# Designing a minibinder against a Gimesia carboxylesterase type B domain-containing protein

Target sequence: MKLATLTTQQKRLLESFSEADGVVKFFIFDCKENSFDSENHRKAVILAFRELQRQYDDDEERFSKEEGIPISDDFMITIDEDAANCLIPAQISWNDFLGTRYNFERNGLIVRGNSDLWNEFFYYTDPVKRRNIIPAEGIDDGIGTGFAYAFSSPPWGGVDLSAEELGILFDQFLKFIICGSTNSIIYEWPTNWSNYLDTEVEWWGSFLWSLSNSDSNQIVVIAASTTG

Starting binder sequence: MNQAEIFALLVELNDRFEELKFQSGRGTLDKEAADEAIELAEEILDDAKASDLSTRQKMINLSKTKAILKQVEKMRQ

The predicted pose of the binder on its target:
């Protein structure tokens, strides 16, 4: 199992999301075996965090030089492989993976309105009602679940895209990065074993998934935290 | 300044940003409030940089602040 070579399209999508201040990290692994059991998914999660460690080491070096701030010895993404091997993942459906900020009847993101009216949402893929606010029941507390929420609704300025741009980008991620469907094998992982996910209290959330598709020899690991 | 104090300032900046974003989308941006948010963001940048927090925590705090600052400056133009 090794980190996949990204296509030009995949690189462009990841770069666009990062430039818009998206917080979700994606790691695509090529698997030699067509067995996508929880143990192969666990291996991918461990390898993803090794790559995340490497990326943070590079980012910390750049940050230190640009800001003139000395590197701290206690800045390490911890990868306790013994603890990781004891984690119990939950297998979840495609619907649970996408979560409460995706509407399957309309095939689109539920985009939060900007105001103090937290229950005002727009459906990107509903061109007739695009400007009409349609409240989404059960999400007026501002907290969602799933990948659509993690992708579209980070705090601290959010994603620097219009609702239309965000919806288009999300559809492209589903098609070219996630490559998922109702037939995908998807695990949700505990978030209390790495300081990337559990270094302090998160009022937004911490997210870790792994997903494999029968049509490819790949596992995608998806991680998000605003503290890590 | 400790992380709890910096976090409180970040929450305040985020609340101001959400109001400014609402105003900007309606074409009614309060330019004085935008300038005050820029000043708060610049204060947070300085405080986080001068803190005794780890390099990782400083990097995270500055990144969050810069993301908001970038968007408020775009609204202001």
């Amino acid at each position: 199992m090794k980190l996949a070579t990204l296509t030009t399209q995949q690189k462009r999508l990841l770069e666009s999301f990062s430039e818009a201040d998206g917080v979700v990290k994606f790691f695509i692994f090529d698997c030699k075996e067509n067995s996508f059991d929880s143990e192969n998914h666990r291996k991918a999660v461990i390898l993803a965090f090794r790559e995340l460690q490497r990326q943070y080491d590079d980012d910390e070096e750049r940050f230190s030089k640009e800001e003139g701030i000395p590197i701290s010895d206690d800045f390490m993404i911890t990868i306790d492989e013994d603890a990781a091997n004891c984690l119990i993942p939950a297998q979840i459906s495609w619907n649970d993976f996408l979560g409460t900020r995706y509407n399957f009847e309309r095939n689109g993101l539920i985009v939060r309105g900007n105001s103090d009216l937290w229950n005002e949402f727009f459906y990107y893929t509903d061109p007739v009602k695009r400007r009409n606010i349609i409240p989404a029941e059960g999400i007026d507390d501002g907290i969602g679940t799933g990948f659509a929420y993690a992708f579209s609704s980070p705090p601290w300025g959010g994603v620097d895209l219009s609702a239309e741009e965000l919806g288009i980008l999300f559809d492209q991620f589903l098609k070219f990065i996630i490559c998922g469907s109702t037939n995908s094998i998807i695990y949700e992982w505990p978030t209390n074993w790495s300081n990337y996910l559990d270094t302090e209290v998160e009022w937004w959330g911490s997210f870790l998934w792994s997903l494999s598709n029968s049509d490819s020899n790949q596992i995608v690991v998806i991680a998000a935290s605003t503290t890590g | 300044m400790n992380q709890a104090e910096i976090f409180a300032l970040l929450v305040e900046l985020n609340d101001r940003f959400e109001e400014l974003k609402f105003q900007s989308g309606r074409g009614t941006l309060d330019k004085e409030a935008a300038d005050e948010a820029i000043e708060l963001a610049e204060e947070i940048l300085d405080d986080a940089k001068a803190s005794d927090l780890s390099t990782r925590q400083k990097m995270i705090n500055l990144s969050k602040t810069k993301a908001i600052l970038k968007q408020v400056e775009k609204m202001r133009q």

Every structure and effect on binding described here is a computer prediction, not a measurement.

## p.Lys21Phe and p.Met59Phe

Q: What happens when binder helices 1 and 3 each gain a phenylalanine?

A: The pair is predicted to be harmless, and the parent sequence stays. Lys21 has no stable partner, and its replacement only grazes target Asn114. Binder Phe59 keeps methionine's contacts with target Tyr56 and Phe63 and trades Asp59 for Phe75, suggesting that this aromatic patch accepts different hydrophobic shapes.

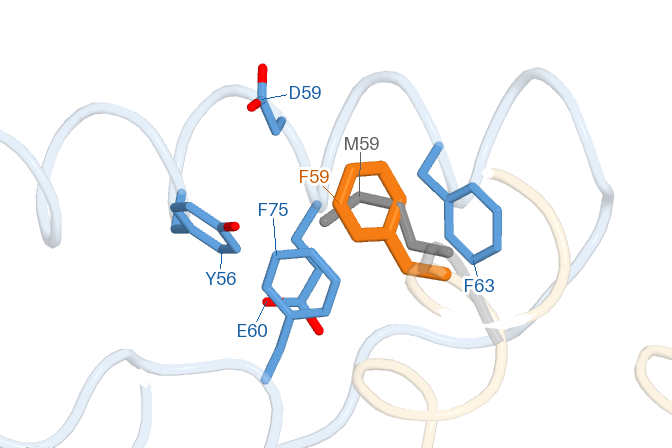
Close-up of p.Met59Phe with target Tyr56, Asp59, Phe63 and Phe75 (old side chain gray, new one orange, target residues blue). Each close-up shows one of several predicted models, with close polar atoms joined by dashes; the discussion ignores those that don't recur across predictions.

## p.Thr55Ile and p.Gln71Leu

Q: How does the binder fare with these polar residues of helix 3 made hydrophobic?

A: It is predicted to bind far worse, so neither substitution is kept. In the parent sequence, Thr55 hydrogen-bonds to the target backbone at Pro70 and Ser72, and Gln71 does so at Gly157. The candidate cannot be placed reliably. Neither new side chain can hydrogen-bond, a plausible cause, although the blame cannot be divided between them.

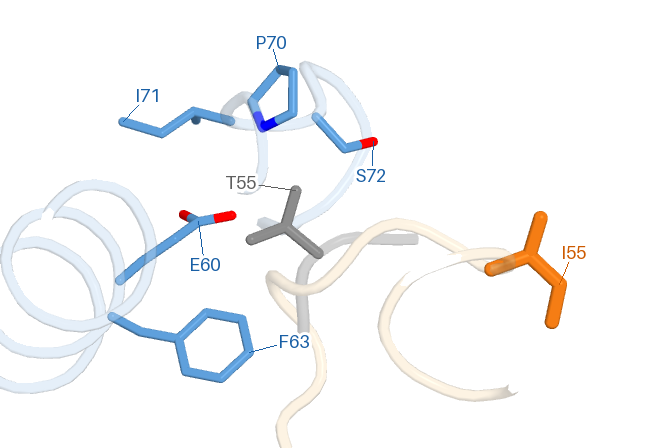
The p.Thr55Ile substitution overlaid on the earlier pose, with target Phe63, Pro70, Ile71 and Ser72.

## p.Gln71Lys

Q: What does a positive charge do at binder position 71, late in helix 3?

A: It is expected to enhance affinity, and this candidate becomes the parent sequence. Like glutamine, lysine touches target Asp160 and hydrogen-bonds to the Gly157 backbone. It adds a bond to the Gly158 backbone and a salt bridge with target Asp21. An ammonium group probably suits these loops because they offer both carbonyls and carboxylates.

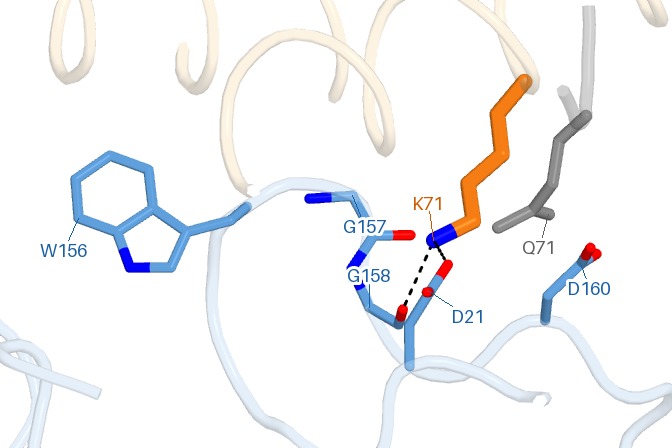
Close-up of p.Gln71Lys with target Asp21, Gly157, Gly158 and Asp160.

## p.Phe17Lys

Q: What follows from placing lysine in binder helix 1?

A: The predicted effect is strongly negative, and Phe17 stays. Its ring rests against target Gly157, whereas the candidate has no dependable bound arrangement. Glycine leaves the backbone open to close hydrophobic contact, which a charged group may be unable to supply.

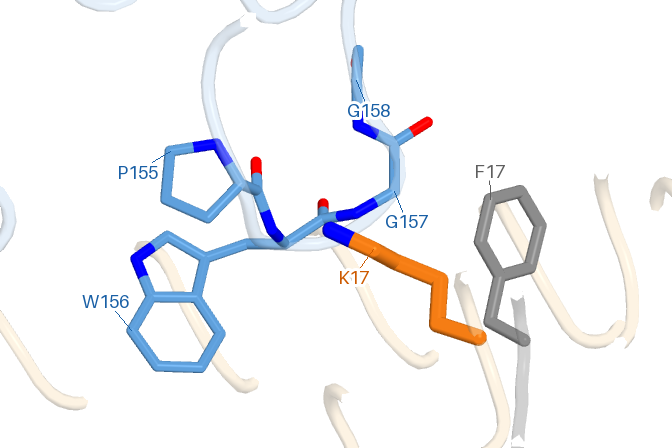
The p.Phe17Lys substitution overlaid on the earlier pose, with target Trp156, Gly157 and Gly158.

## p.Lys64Thr

Q: How does a short polar residue perform midway along binder helix 3?

A: Threonine is expected to reduce affinity and is dropped. It still touches target Trp156 but lacks lysine's hydrogen bond to the Thr226 backbone. Binder Arg56 also loses its salt bridges with target Asp57 and Glu60, so the cost may not be purely local.

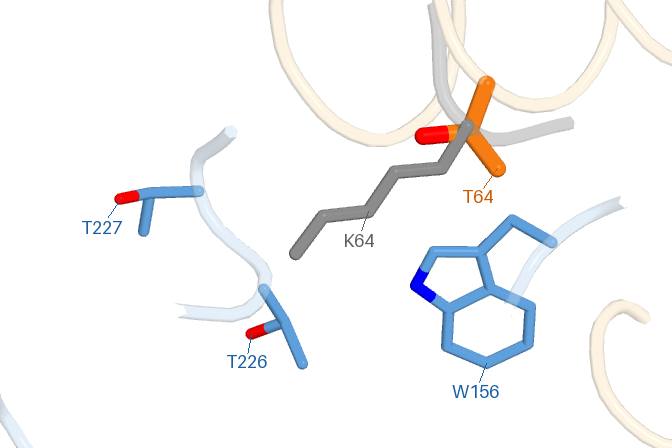
Close-up of p.Lys64Thr with target Trp156, Thr226 and Thr227.

## p.Lys71Glu

Q: What if the charge at binder position 71 is reversed?

A: The candidate is predicted to bind much worse and is discarded. No trustworthy complex emerges. Glutamate would bring negative charge toward target Asp21 and Asp160 and cannot donate lysine's hydrogen bonds to the glycine backbone, so repulsion and lost bonding probably combine.

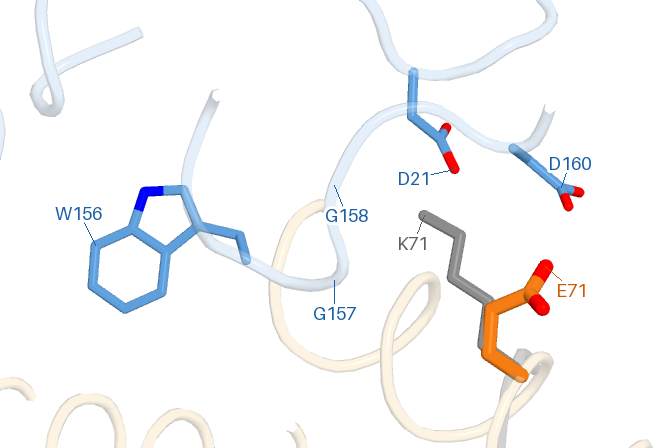
The p.Lys71Glu substitution overlaid on the earlier pose, with target Asp21, Gly157, Gly158 and Asp160.

## p.Leu53Phe and p.Lys70Glu

Q: What comes of an aromatic residue in a binder loop plus an acid in helix 3?

A: Together they are predicted to be very harmful, and neither is kept. Binder position 53 has no lasting target contact with either residue. Lys70 forms salt bridges with target Asp21 and Asp160, which Glu70 loses. Charge reversal is the likelier cause, though it is not tested alone.

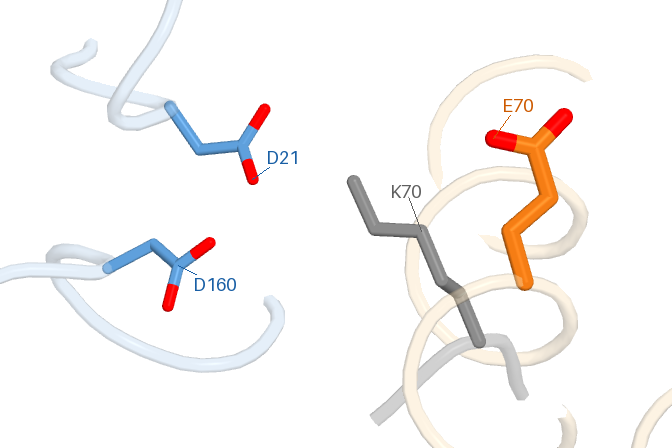
Close-up of p.Lys70Glu with target Asp21 and Asp160.

## p.Lys58Trp

Q: How does tryptophan fare early in binder helix 3?

A: It is expected to reduce affinity sharply, so Lys58 remains. The lysine lies against target Phe63 and Ile69, presumably through its flexible carbon chain. The candidate's placement is uncertain, perhaps because a broad, rigid ring does not fit there.

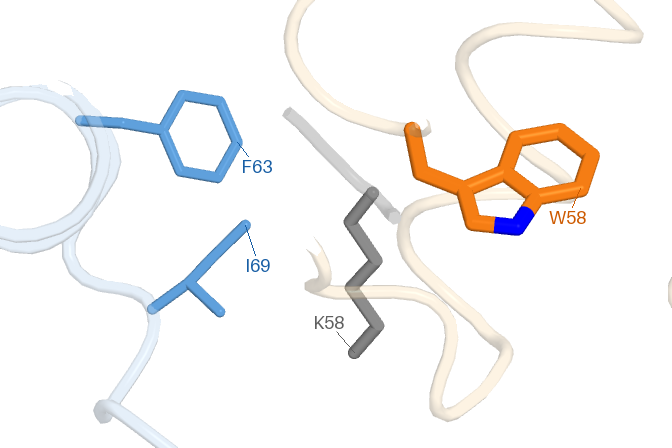
The p.Lys58Trp substitution overlaid on the earlier pose, with target Phe63 and Ile69.

## p.Phe22Tyr and p.Lys64Val

Q: What results from adding a hydroxyl in binder helix 1 and shortening a side chain in helix 3?

A: The predicted effect is negative, and the parent sequence stands. Tyr22 keeps phenylalanine's contact with target Trp118 but loses Asp116. Val64 still meets target Trp156 but lacks the Thr226 backbone bond. The resemblance to p.Lys64Thr points toward position 64 without clearing the tyrosine.

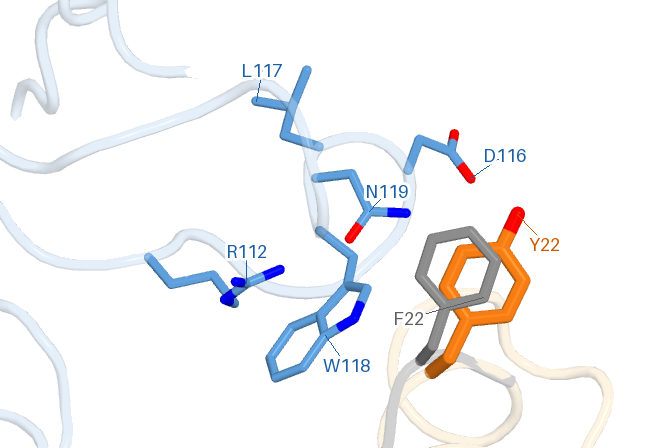
Close-up of p.Phe22Tyr with target Asp116, Trp118 and Asn119.

## p.Lys71Ala

Q: What happens when binder position 71 is trimmed to a methyl group?

A: Predicted binding is far worse, and lysine stays. Alanine loses the salt bridge with target Asp21 and the backbone bonds to Gly157 and Gly158. Since it introduces no repulsion, the result suggests that lysine's own interactions matter.

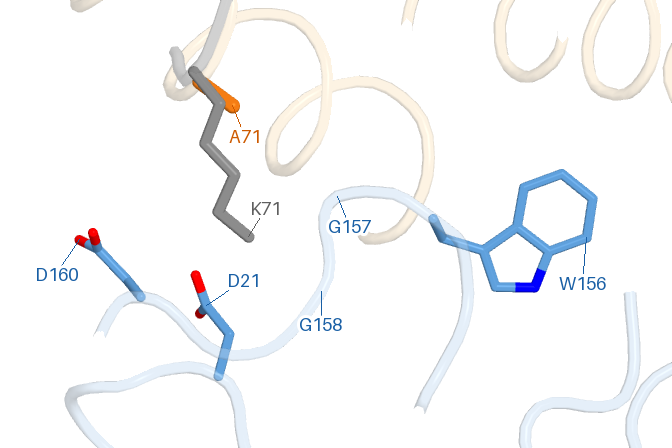
Close-up of p.Lys71Ala with target Asp21, Gly157, Gly158 and Asp160.

## p.Met59Leu and p.Leu62Phe

Q: What is the effect of exchanging these hydrophobic residues in binder helix 3?

A: The predicted effect is neutral, and the parent sequence is retained. Leu59 preserves methionine's contacts with target Asp59, Glu60 and Phe63. Phe62 keeps leucine's contact with target Phe63 and also reaches Glu67. Hydrophobic cover seems more important here than exact shape.

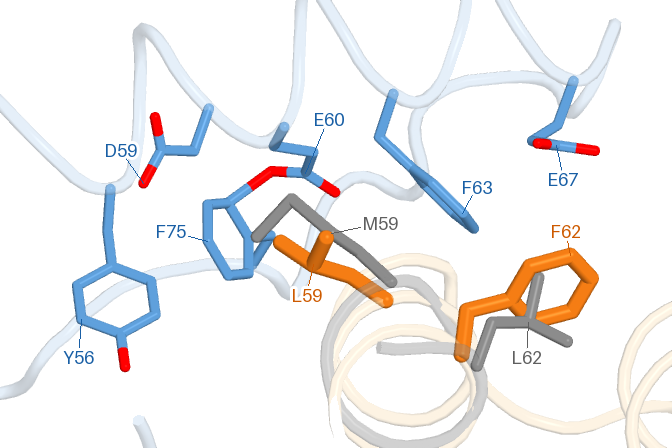
Close-up of p.Met59Leu and p.Leu62Phe with target Asp59, Glu60, Phe63 and Glu67.

## p.Ile68Tyr

Q: How does a larger, aromatic side chain do at position 68 of binder helix 3?

A: It is predicted to be harmful and is not adopted. Tyrosine keeps isoleucine's contact with target Trp156 and adds Gly157, but binder Asn14 loses its hold on Trp156, including a backbone hydrogen bond. The ring may crowd this shared site.

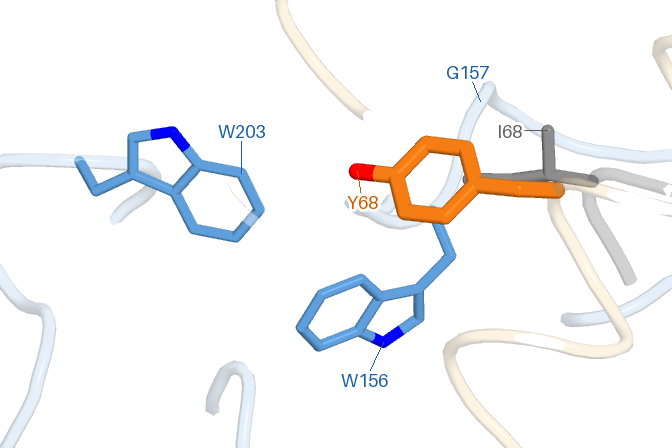
Close-up of p.Ile68Tyr with target Trp156, Gly157 and Trp203.

## p.Arg26Glu

Q: What does charge reversal do at the end of binder helix 1?

A: Expected affinity is about the same, so Arg26 stays. Arginine touches target Asp116 without a salt bridge, and glutamate merely brushes Ser115. Charge probably matters little at such a loosely engaged position.

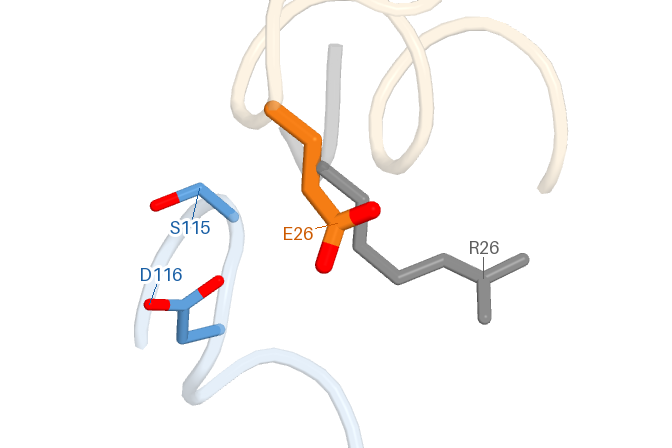
Close-up of p.Arg26Glu with target Ser115 and Asp116.

## p.Arg56Ile

Q: What if arginine gives way to isoleucine near the start of binder helix 3?

A: The candidate is predicted to bind better and becomes the parent sequence. Isoleucine gives up salt bridges with target Asp57 and Glu60 and a bond to the Phe75 backbone, yet still touches Glu60 and Phe75. Binder Gln57 now reaches Phe75 too. The contacts do not fully explain the gain; a compact hydrophobic group may cost less to bury.

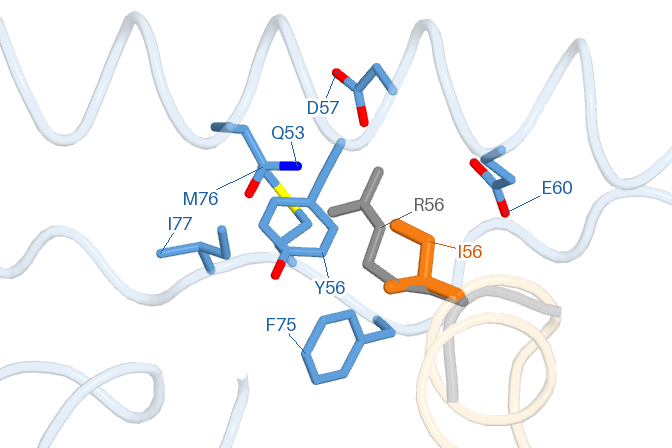
Close-up of p.Arg56Ile with target Tyr56, Asp57, Glu60 and Phe75.

## p.Phe17Leu

Q: How does an aliphatic residue compare with the ring at binder position 17?

A: Leucine is predicted to be harmless but is not carried forward. It rests on target Gly157 as phenylalanine does. Taken with p.Phe17Lys, this suggests a need for hydrophobicity rather than aromaticity.

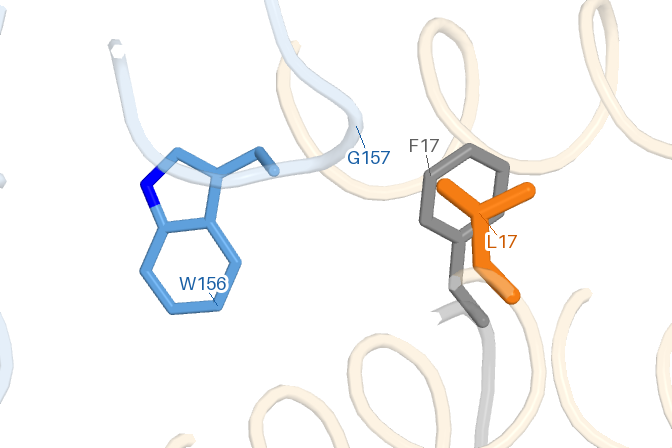
Close-up of p.Phe17Leu with target Trp156 and Gly157.

## p.Ser63Arg and p.Ala67Lys

Q: What happens when two small residues of binder helix 3 become long and basic?

A: The predicted effect is positive, and both enter the parent sequence. Ser63 has no regular partner, whereas Arg63 forms a salt bridge with target Asp59. Ala67 only skims target Asp21 and Trp156, whereas Lys67 lies against Asp21 and hydrogen-bonds to the Gly228 backbone. Longer reach toward an acidic surface plausibly helps, but the credit cannot be split.

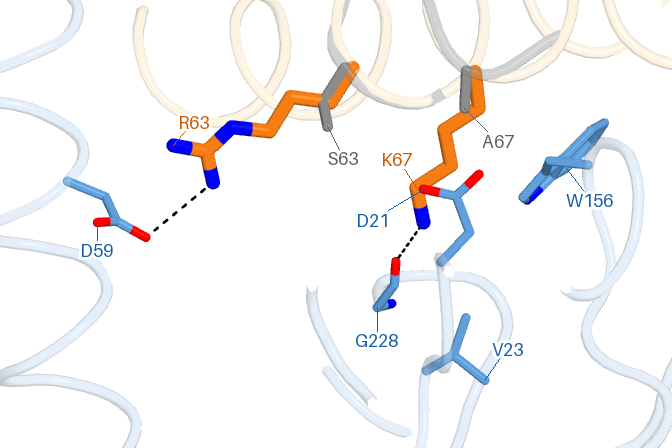
Close-up of p.Ser63Arg and p.Ala67Lys with target Asp21, Asp59, Trp156 and Gly228.

## p.Lys64Leu

Q: How does leucine perform at binder position 64?

A: It is expected to reduce affinity, so lysine remains. Both touch target Trp156, and here even lysine lacks the Thr226 bond, so that bond cannot explain every result at this position. Binder Lys67 loses its bond to target Gly228, and Lys49 and Lys70 lose salt bridges. Lysine's length or charge may help seat the helix.

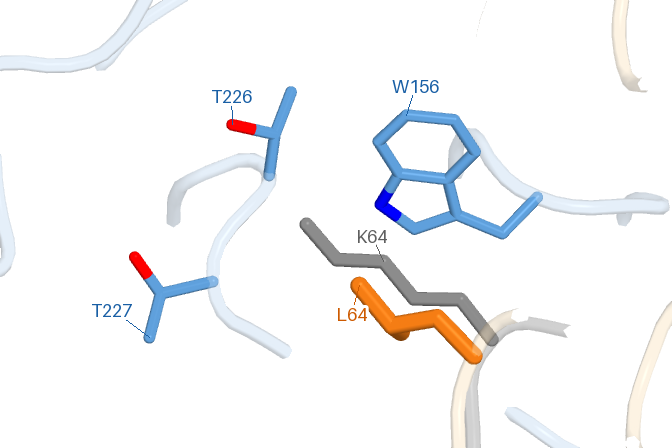
Close-up of p.Lys64Leu with target Trp156, Thr226 and Thr227.

## p.Met59Asp

Q: What does an acid do at binder position 59?

A: It is predicted to be highly harmful and is rejected. The aspartate keeps methionine's contact with target Phe63 but loses Tyr56 and sits close to the target's own Asp59. Like-charge repulsion and lost hydrophobic cover are the likely causes.

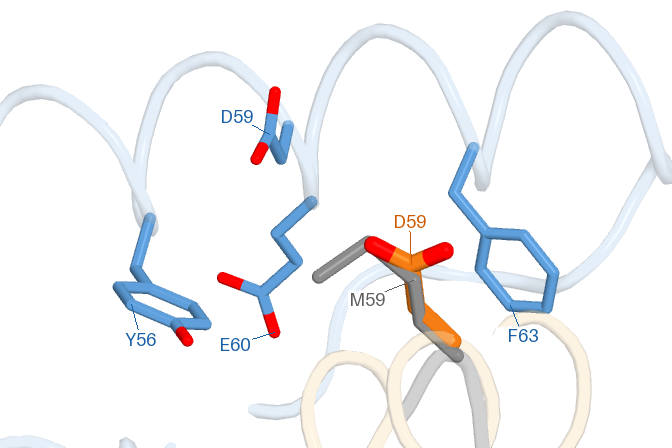
Close-up of p.Met59Asp with target Tyr56, Asp59, Glu60 and Phe63.

## The resulting design

The best design carries p.Arg56Ile, p.Ser63Arg, p.Ala67Lys and p.Gln71Lys. It is predicted to bind far better than the starting binder, with a confidently modelled interface.

Final sequence: MNQAEIFALLVELNDRFEELKFQSGRGTLDKEAADEAIELAEEILDDAKASDLSTIQKMINLRKTKKILKKVEKMRQ

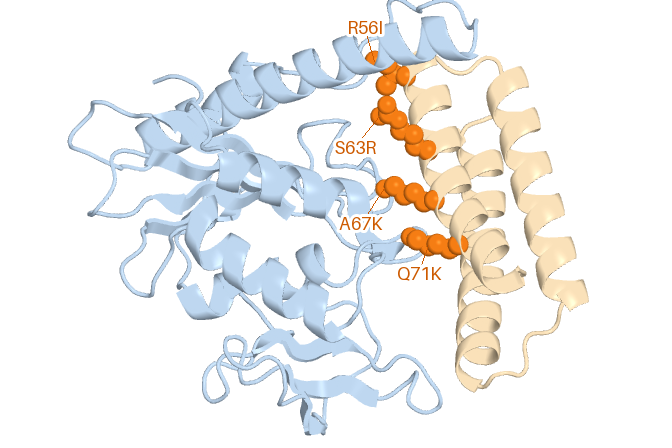
The whole final complex, with the target pale blue, the binder pale orange and side chains that differ from the start as orange spheres.

## What this target wants from a binder

The predictions favor basic side chains along binder helix 3, facing the target's acids. Lys71, between target Asp21 and the Gly157–Asp160 loop, has the clearest support. Lys70 and the jointly introduced Arg63 and Lys67 fit the same pattern.

They also favor hydrophobic residues at binder positions 17, 56, 59 and 62, isoleucine over tyrosine at 68, and lysine over shorter uncharged residues at 64. Target Phe63 and Trp156 anchor much of this packing. Binder Thr55 seems worth keeping for its bonds to the target backbone, though it is never changed alone.

The predictions disfavor acids at binder positions 59, 71 and probably 70, alanine at 71, lysine at 17, and tryptophan at 58.